Biochemist: The target is UCP020217 from Desulfonema limicola, possibly just one domain of it: MYREKKGNILGRHRNLAWKLAEEAAGLLKKLFCAQKVVVFGSLTSETNFTEWSDIDLAAWGLPLCDYYKAVAAVTGLSPDFEINLVVPGMCSESLLKKIMTQGIAI

The starting design is an 89-residue minibinder: MLEEFERELRELAEVDDDEPSLRAAMEAAQAAERAILRRVRRERRRARRRGEPDPFPDYNPAAFADAWARFMIHLDERARRRGYFIIVQ

Backbone model:
């Protein structure tokens, strides 16, 4: 009983995170010229997303002059989740590989 | 809590315009903003577990993000005048 209730709470938390990721991606596309937004990291796994997990997004086509404004806009959407925004052209090769292999386009 | 964060940002802005100094200040500002968010989440979780009220009822993440973004943009503009591009992710 306790494990089922805890599992439902984490499942709802993960569903809220996905909804927020979709909202953030829409904002990035509409207001910041993003052409493609990908969710990566633990949110892409049914078993690895916890109460403390971040939402990891990668965005292509985002003008670098708007990067900090874009981060502020998505960070301000919710107090409940930390959102990490990665620009693939400015990240490490290993992080880019993770994004390209795990990523789910939204 | 926001007023203290804004004061810290003003102090961090008092650096030379060389790339290492600007980058260090921008990294410190990002670390400070992240530390605030993580503290708020941790203490809210602790209070919820104990049946206690929200310890940070006035916390507004958009206000902190705006202060942070204005600081980052300001230092980025100083960097660009010297021919540097600084992205802190």
């Amino acid at each position: 009983m306790y494990r089922e209730k805890k599992g439902n709470i984490l499942g709802r938390h993960r569903n809220l995170a996905w909804k927020l990721a979709e909202e953030a991606a829409g904002l990035l596309k509409k207001l910041f010229c993003a052409q493609k937004v990908v969710v990566f990291g633990s949110l892409t796994s049914e078993t690895n997303f916890t109460e403390w997990s971040d939402i990891d997004l990668a965005a292509w086509g985002l003008p670098l002059c708007d990067y900090y404004k874009a981060v502020a806009a998505v960070t301000g959407l919710s107090p409940d989740f930390e959102i990490n925004l990665v620009v693939p052209g400015m990240c490490s090769e290993s992080l880019l590989k993770k994004i390209m292999t795990q990523g789910i386009a939204i | 809590m926001l007023e203290e964060f804004e004061r810290e940002l003003r102090e961090l802005a008092e650096v030379d315009d060389d790339e290492p100094s600007l980058r260090a200040a921008m990294e410190a500002a990002q670390a400070a903003e992240r530390a605030i968010l993580r503290r708020v989440r941790r203490e809210r979780r602790r209070a919820r577990r104990r049946g206690e009220p929200d310890p940070f009822p006035d916390y507004n993440p958009a206000a902190f993000a705006d202060a942070w973004a204005r600081f980052m943009i300001h230092l980025d503009e100083r960097a660009r005048r010297r021919g540097y591009f600084i992205i802190v992710q």

Structural biologist: Every structure and binding effect here is a computer prediction, not a measurement.

Biochemist: Would R80->K hurt how this binder sticks to the target?

Structural biologist: Yes, it's predicted to hurt. R80, in the binder's third helix, only grazes target C65, while lysine makes no lasting contact and the binder sits differently. So faint a contact hardly explains the loss. The starting design remains our template, the best so far.

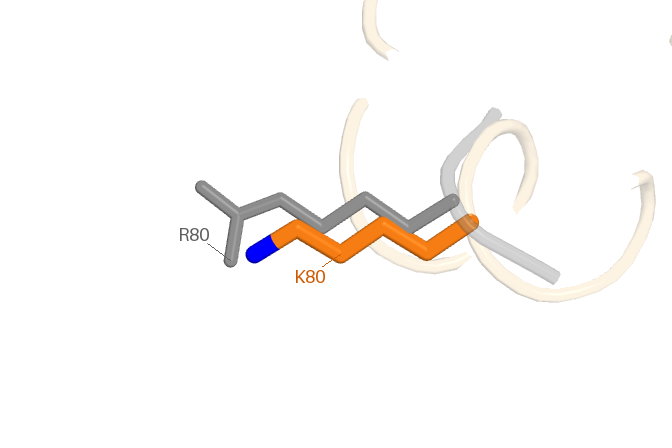
R80->K, with the old binder overlaid on the new pose, the old side chain gray and the new one orange; target residues, blue in these close-ups, are too distant to appear. The close-ups each come from a single predicted structure, whose polar contacts are dashed; the description keeps to bonds found in a majority of the models.

Biochemist: Is the R41->W version a better binder than the template?

Structural biologist: No, it's predicted to be poorer. R41, in the binder's second helix, forms a salt bridge with target E82 and hydrogen-bonds to the backbone of target E51. Tryptophan rests against target D54 and E82 in an altered pose, but has no positive charge to offer these acidic neighbours.

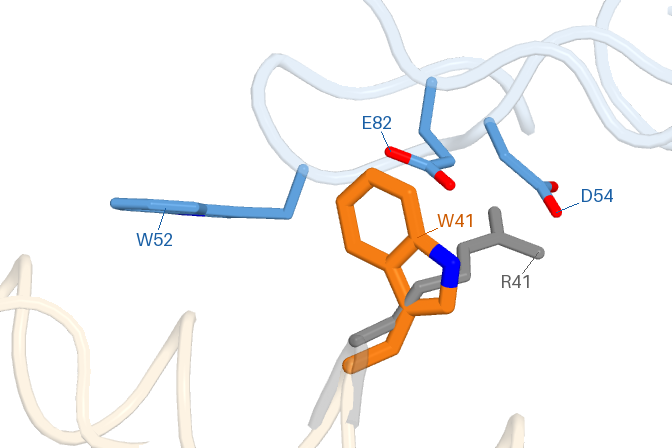
R41->W near target W52, D54 and E82, with the old binder overlaid on the new pose.

Biochemist: Might R41->K be expected to bind more poorly?

Structural biologist: Yes, poorer binding is expected. Lysine keeps the charge, yet loses the salt bridge and hydrogen bond and only brushes target W52 and E82. The site probably needs arginine's reach and its broad guanidinium group, which can engage several partners at once.

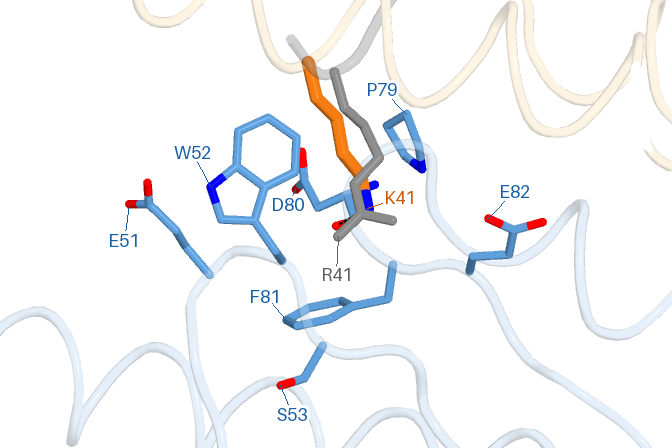
R41->K among target residues including E51, W52 and E82.

Biochemist: Would ordering M72->L give me a better binder than I have now?

Structural biologist: No, a worse one is predicted. M72, in the binder's third helix, lies against target Y68. With leucine, the pose changes and the side chain meets target M90 instead. Flexible methionine may fit the tyrosine ring in a way branched leucine cannot.

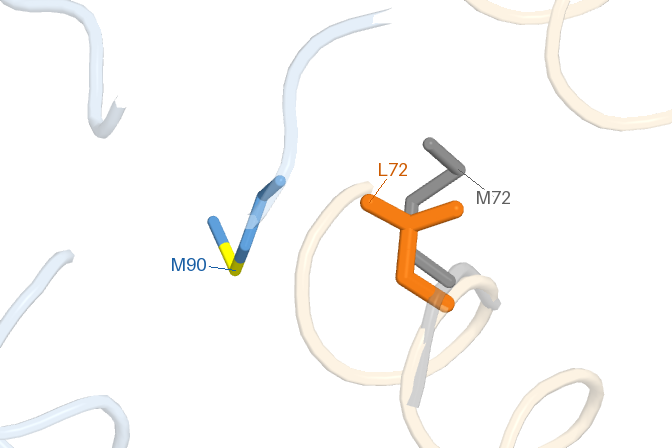
M72->L near target M90, with the old binder overlaid on the new pose.

Biochemist: I'm thinking about I86->V. Worth it?

Structural biologist: Not for binding; no real change is expected. This residue in the binder's tail hydrogen-bonds to target Y68 through its backbone, which valine does equally well. Binder R41 also picks up contact with target W52, but the template stays.

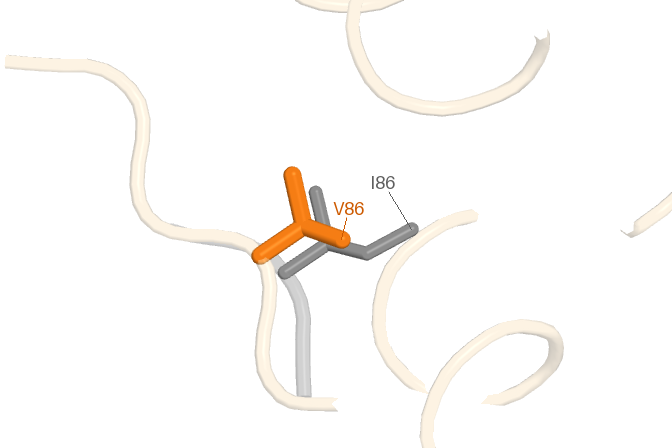
I86->V, with no target residue near enough to draw.

Biochemist: Would Q89->R weaken binding?

Structural biologist: Yes, that's the prediction. Q89, the binder's last residue, hydrogen-bonds to the backbone of target V87 and M90. Arginine finds no stable partner, suggesting that glutamine's shorter, neutral amide suits this spot.

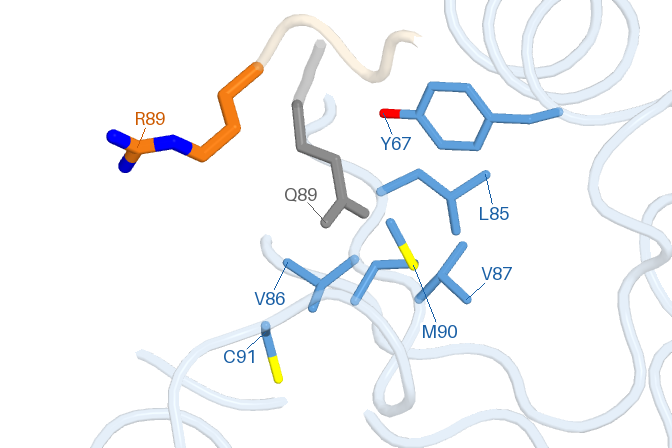
Q89->R near target Y67, V87 and M90.

Biochemist: Does the R34->K version bind better than the template?

Structural biologist: Yes, far better, by prediction. R34, in the binder's second helix, forms a salt bridge with target E82. Lysine keeps it, packs against that glutamate and adds a hydrogen bond to target N84, although binder I86 loses its backbone bond to target Y68. The smaller charged tip may fit this spot more snugly. This design becomes the template.

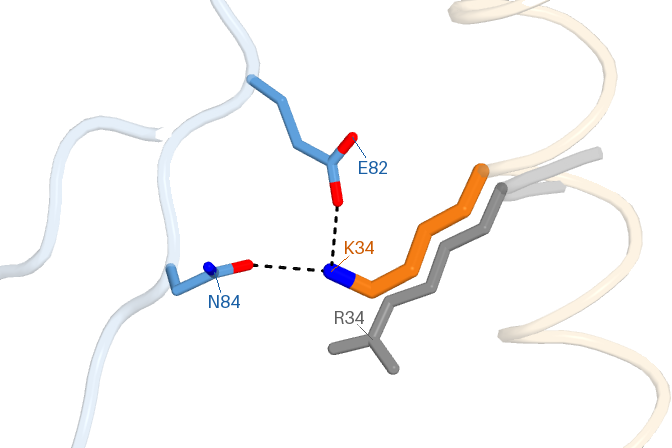
R34->K beside target E82 and N84.

Biochemist: Might the R45->H variant bind more poorly?

Structural biologist: No; it's expected to bind better. R45, further along the same helix, touches target E51 and W52 and forms a salt bridge with E51. Histidine makes a hydrogen bond to E51 instead and still lies against W52, which binder R41 now touches too. A compact polar ring may suit these neighbours better than a long charged chain. We carry H45 forward.

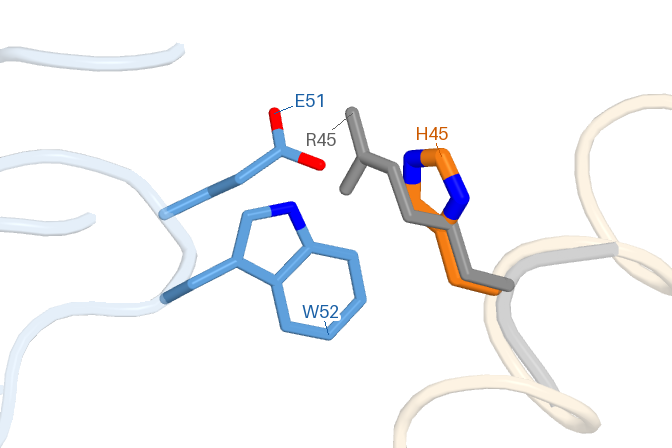
R45->H beside target E51 and W52.

Biochemist: Would ordering E6->R, W68->F, I73->T and F85->V together get me a better binder?

Structural biologist: No, the prediction is a far worse one. Binder position 6 is off the interface either way. In the third helix, W68 packs against target Y68 and V71, and I73 against target Y68 and K69; their replacements only skim V71 and Y68, respectively. In the tail, F85 rests on target M90, whereas valine just grazes L64 and M90. Binder I86 regains its backbone bond, and Q89 moves from target Y67 to V86. Thinner hydrophobic packing is the likely cost, but no single mutation can be blamed.

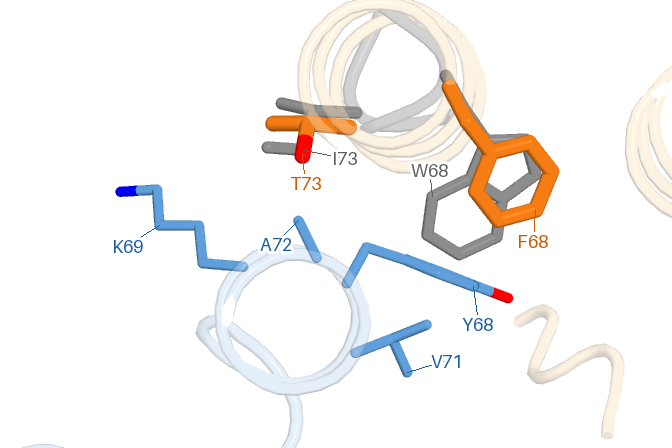
W68->F and I73->T near target Y68, K69, V71 and A72.

Biochemist: What about W68->L alone? Worth it?

Structural biologist: Probably not; binding is predicted to fall. Leucine loses the tryptophan's hold on target Y68 and V71, and binder A65 comes away from target T75. The tail rearranges as in the previous design. Neither leucine nor phenylalanine keeps the packing, so the large indole ring seems necessary to span this patch.

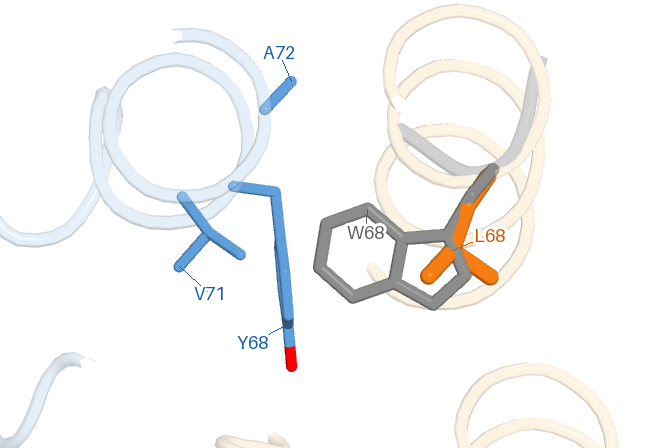
W68->L near target Y68, V71 and A72.

Biochemist: Would E33->K hurt binding?

Structural biologist: Yes, it's predicted to hurt a great deal. E33, in the binder's second helix, only brushes target T75, and lysine has no persistent contact. However, binder R41 loses its bonds to the backbone of target E51 and D80, along with its packing on D80, and pairs with target D54. The damage may therefore be indirect, with the charge reversal unsettling how this helix sits.

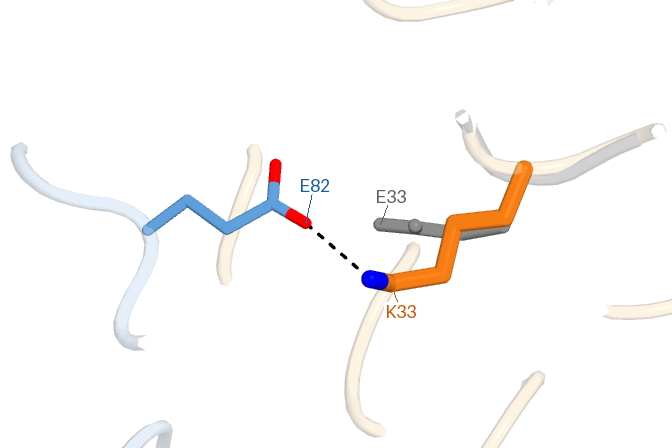
E33->K near target E82, with the old binder overlaid on the new pose.

Biochemist: Is the F56->Y version better than the template?

Structural biologist: No, they're predicted to be on par. In this binder loop, neither ring makes lasting contact with the target, so the added hydroxyl has little to offer. Binder R42 loses touch with target W52 at no evident cost. We keep F56.

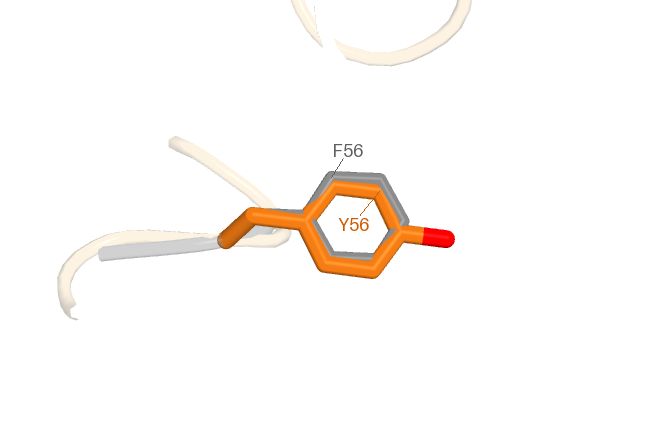
F56->Y, with no target residue near enough to draw.

Biochemist: Might I36->V, P61->V, I87->L and V88->I together be expected to bind more poorly?

Structural biologist: No; the model says they should bind better. Binder position 36 stays off the interface. At the start of the third helix, P61 touches target G76, S78 and P79, and valine trades S78 for T75. In the tail, L87 keeps the packing against target Y67 and M90, and I88 keeps the backbone bond to target Y68. Binder R41, A62 and A69 gain contact with target F81, G76 and Y68, respectively. The helices may be seating more closely, though no one mutation can take the credit. All four enter the template.

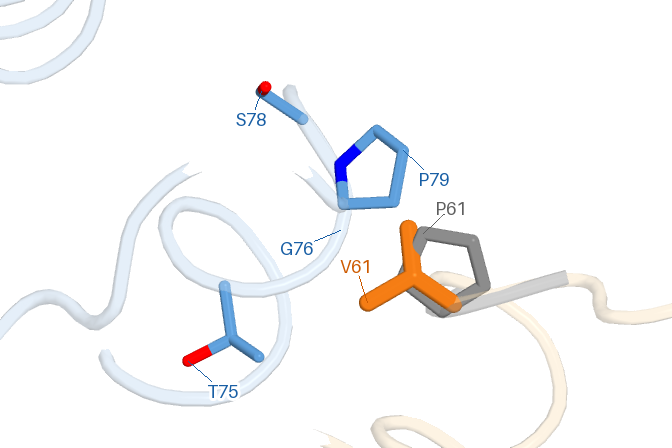
P61->V beside target T75, G76, S78 and P79.

Biochemist: Would ordering R38->Y give me a better binder?

Structural biologist: No, an equivalent one is predicted. R38, in the binder's second helix, forms a salt bridge with target E82, while tyrosine merely grazes target W52. That bridge seems dispensable, perhaps because binder K34 also pairs with E82. The template keeps R38.

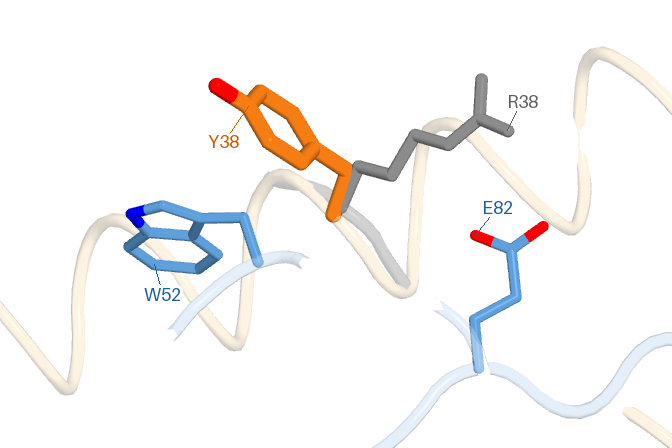
R38->Y near target W52 and E82.

Biochemist: I'm considering L37->H. Is it worthwhile?

Structural biologist: Not for binding; little change is expected. L37, in the same helix, packs against target P79 and E82. Histidine keeps the E82 contact and hydrogen-bonds to the backbone of P79, while binder A62 loses touch with target G76. Gains and losses may cancel, and L37 stays.

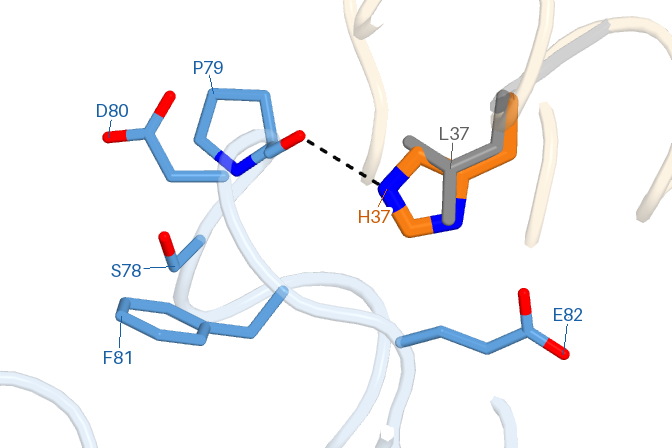
L37->H among target residues including P79 and E82.

Biochemist: Would R41->E hurt how the binder sticks?

Structural biologist: Yes, it's predicted to hurt severely. In this template, R41 hydrogen-bonds to the backbone of target E51 and D80 and nestles against target W52, D80 and F81. With glutamate, there is no reliable pose from which to read contacts. A negative charge is probably repelled here, and like tryptophan and lysine, glutamate lacks the guanidinium group.

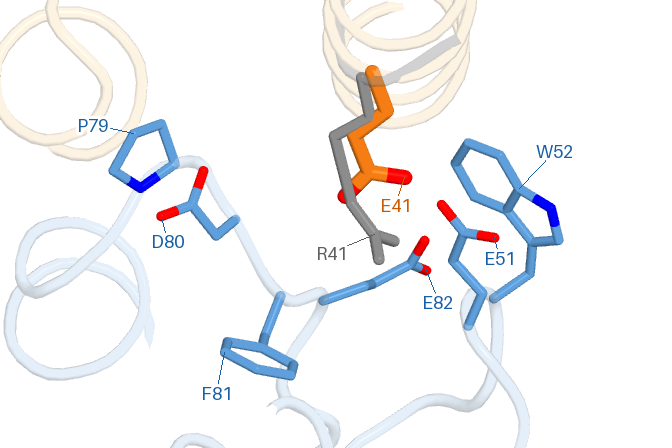
R41->E near target E51, W52, D80 and E82, with the variant overlaid on the earlier design's pose.

Biochemist: Which design is best overall?

Structural biologist: The one carrying R34->K, I36->V, R45->H, P61->V, I87->L and V88->I. It has a confidently modelled interface and is predicted to bind far better than the starting design: MLEEFERELRELAEVDDDEPSLRAAMEAAQAAEKAVLRRVRRERHRARRRGEPDPFPDYNVAAFADAWARFMIHLDERARRRGYFILIQ

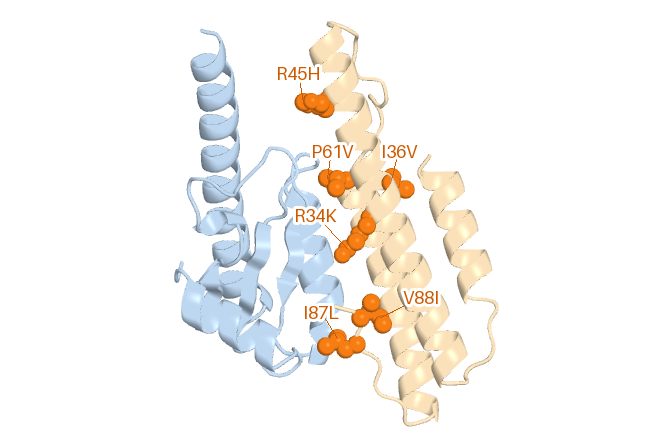
The whole final complex, with the target pale blue, the binder pale orange and the side chains that differ from the start as orange spheres.

Biochemist: So what does this target want from a binder?

Structural biologist: Facing the acidic patch of target E51, D80 and E82, the predictions favor a binder helix with lysine at 34, arginine at 41 and histidine at 45, the last also lying against target W52. Positions 37 and 38 are more forgiving.

Along the target helix from Y68 to G76, they favor hydrophobic packing: tryptophan at binder position 68 and methionine at 72, supported by M26, I73, V61 and nearby alanines, though these supporting residues aren't tested singly. In the tail, the best design has hydrophobic F85 and L87 against target M90, a backbone bond from I88 to target Y68, and glutamine at 89 bonding to the target's backbone.

The predictions argue against replacing binder R41, especially with an acid, shrinking W68, or putting leucine at 72 or arginine at 89. They also favor keeping binder E33 and R80, although both have little direct contact with the target.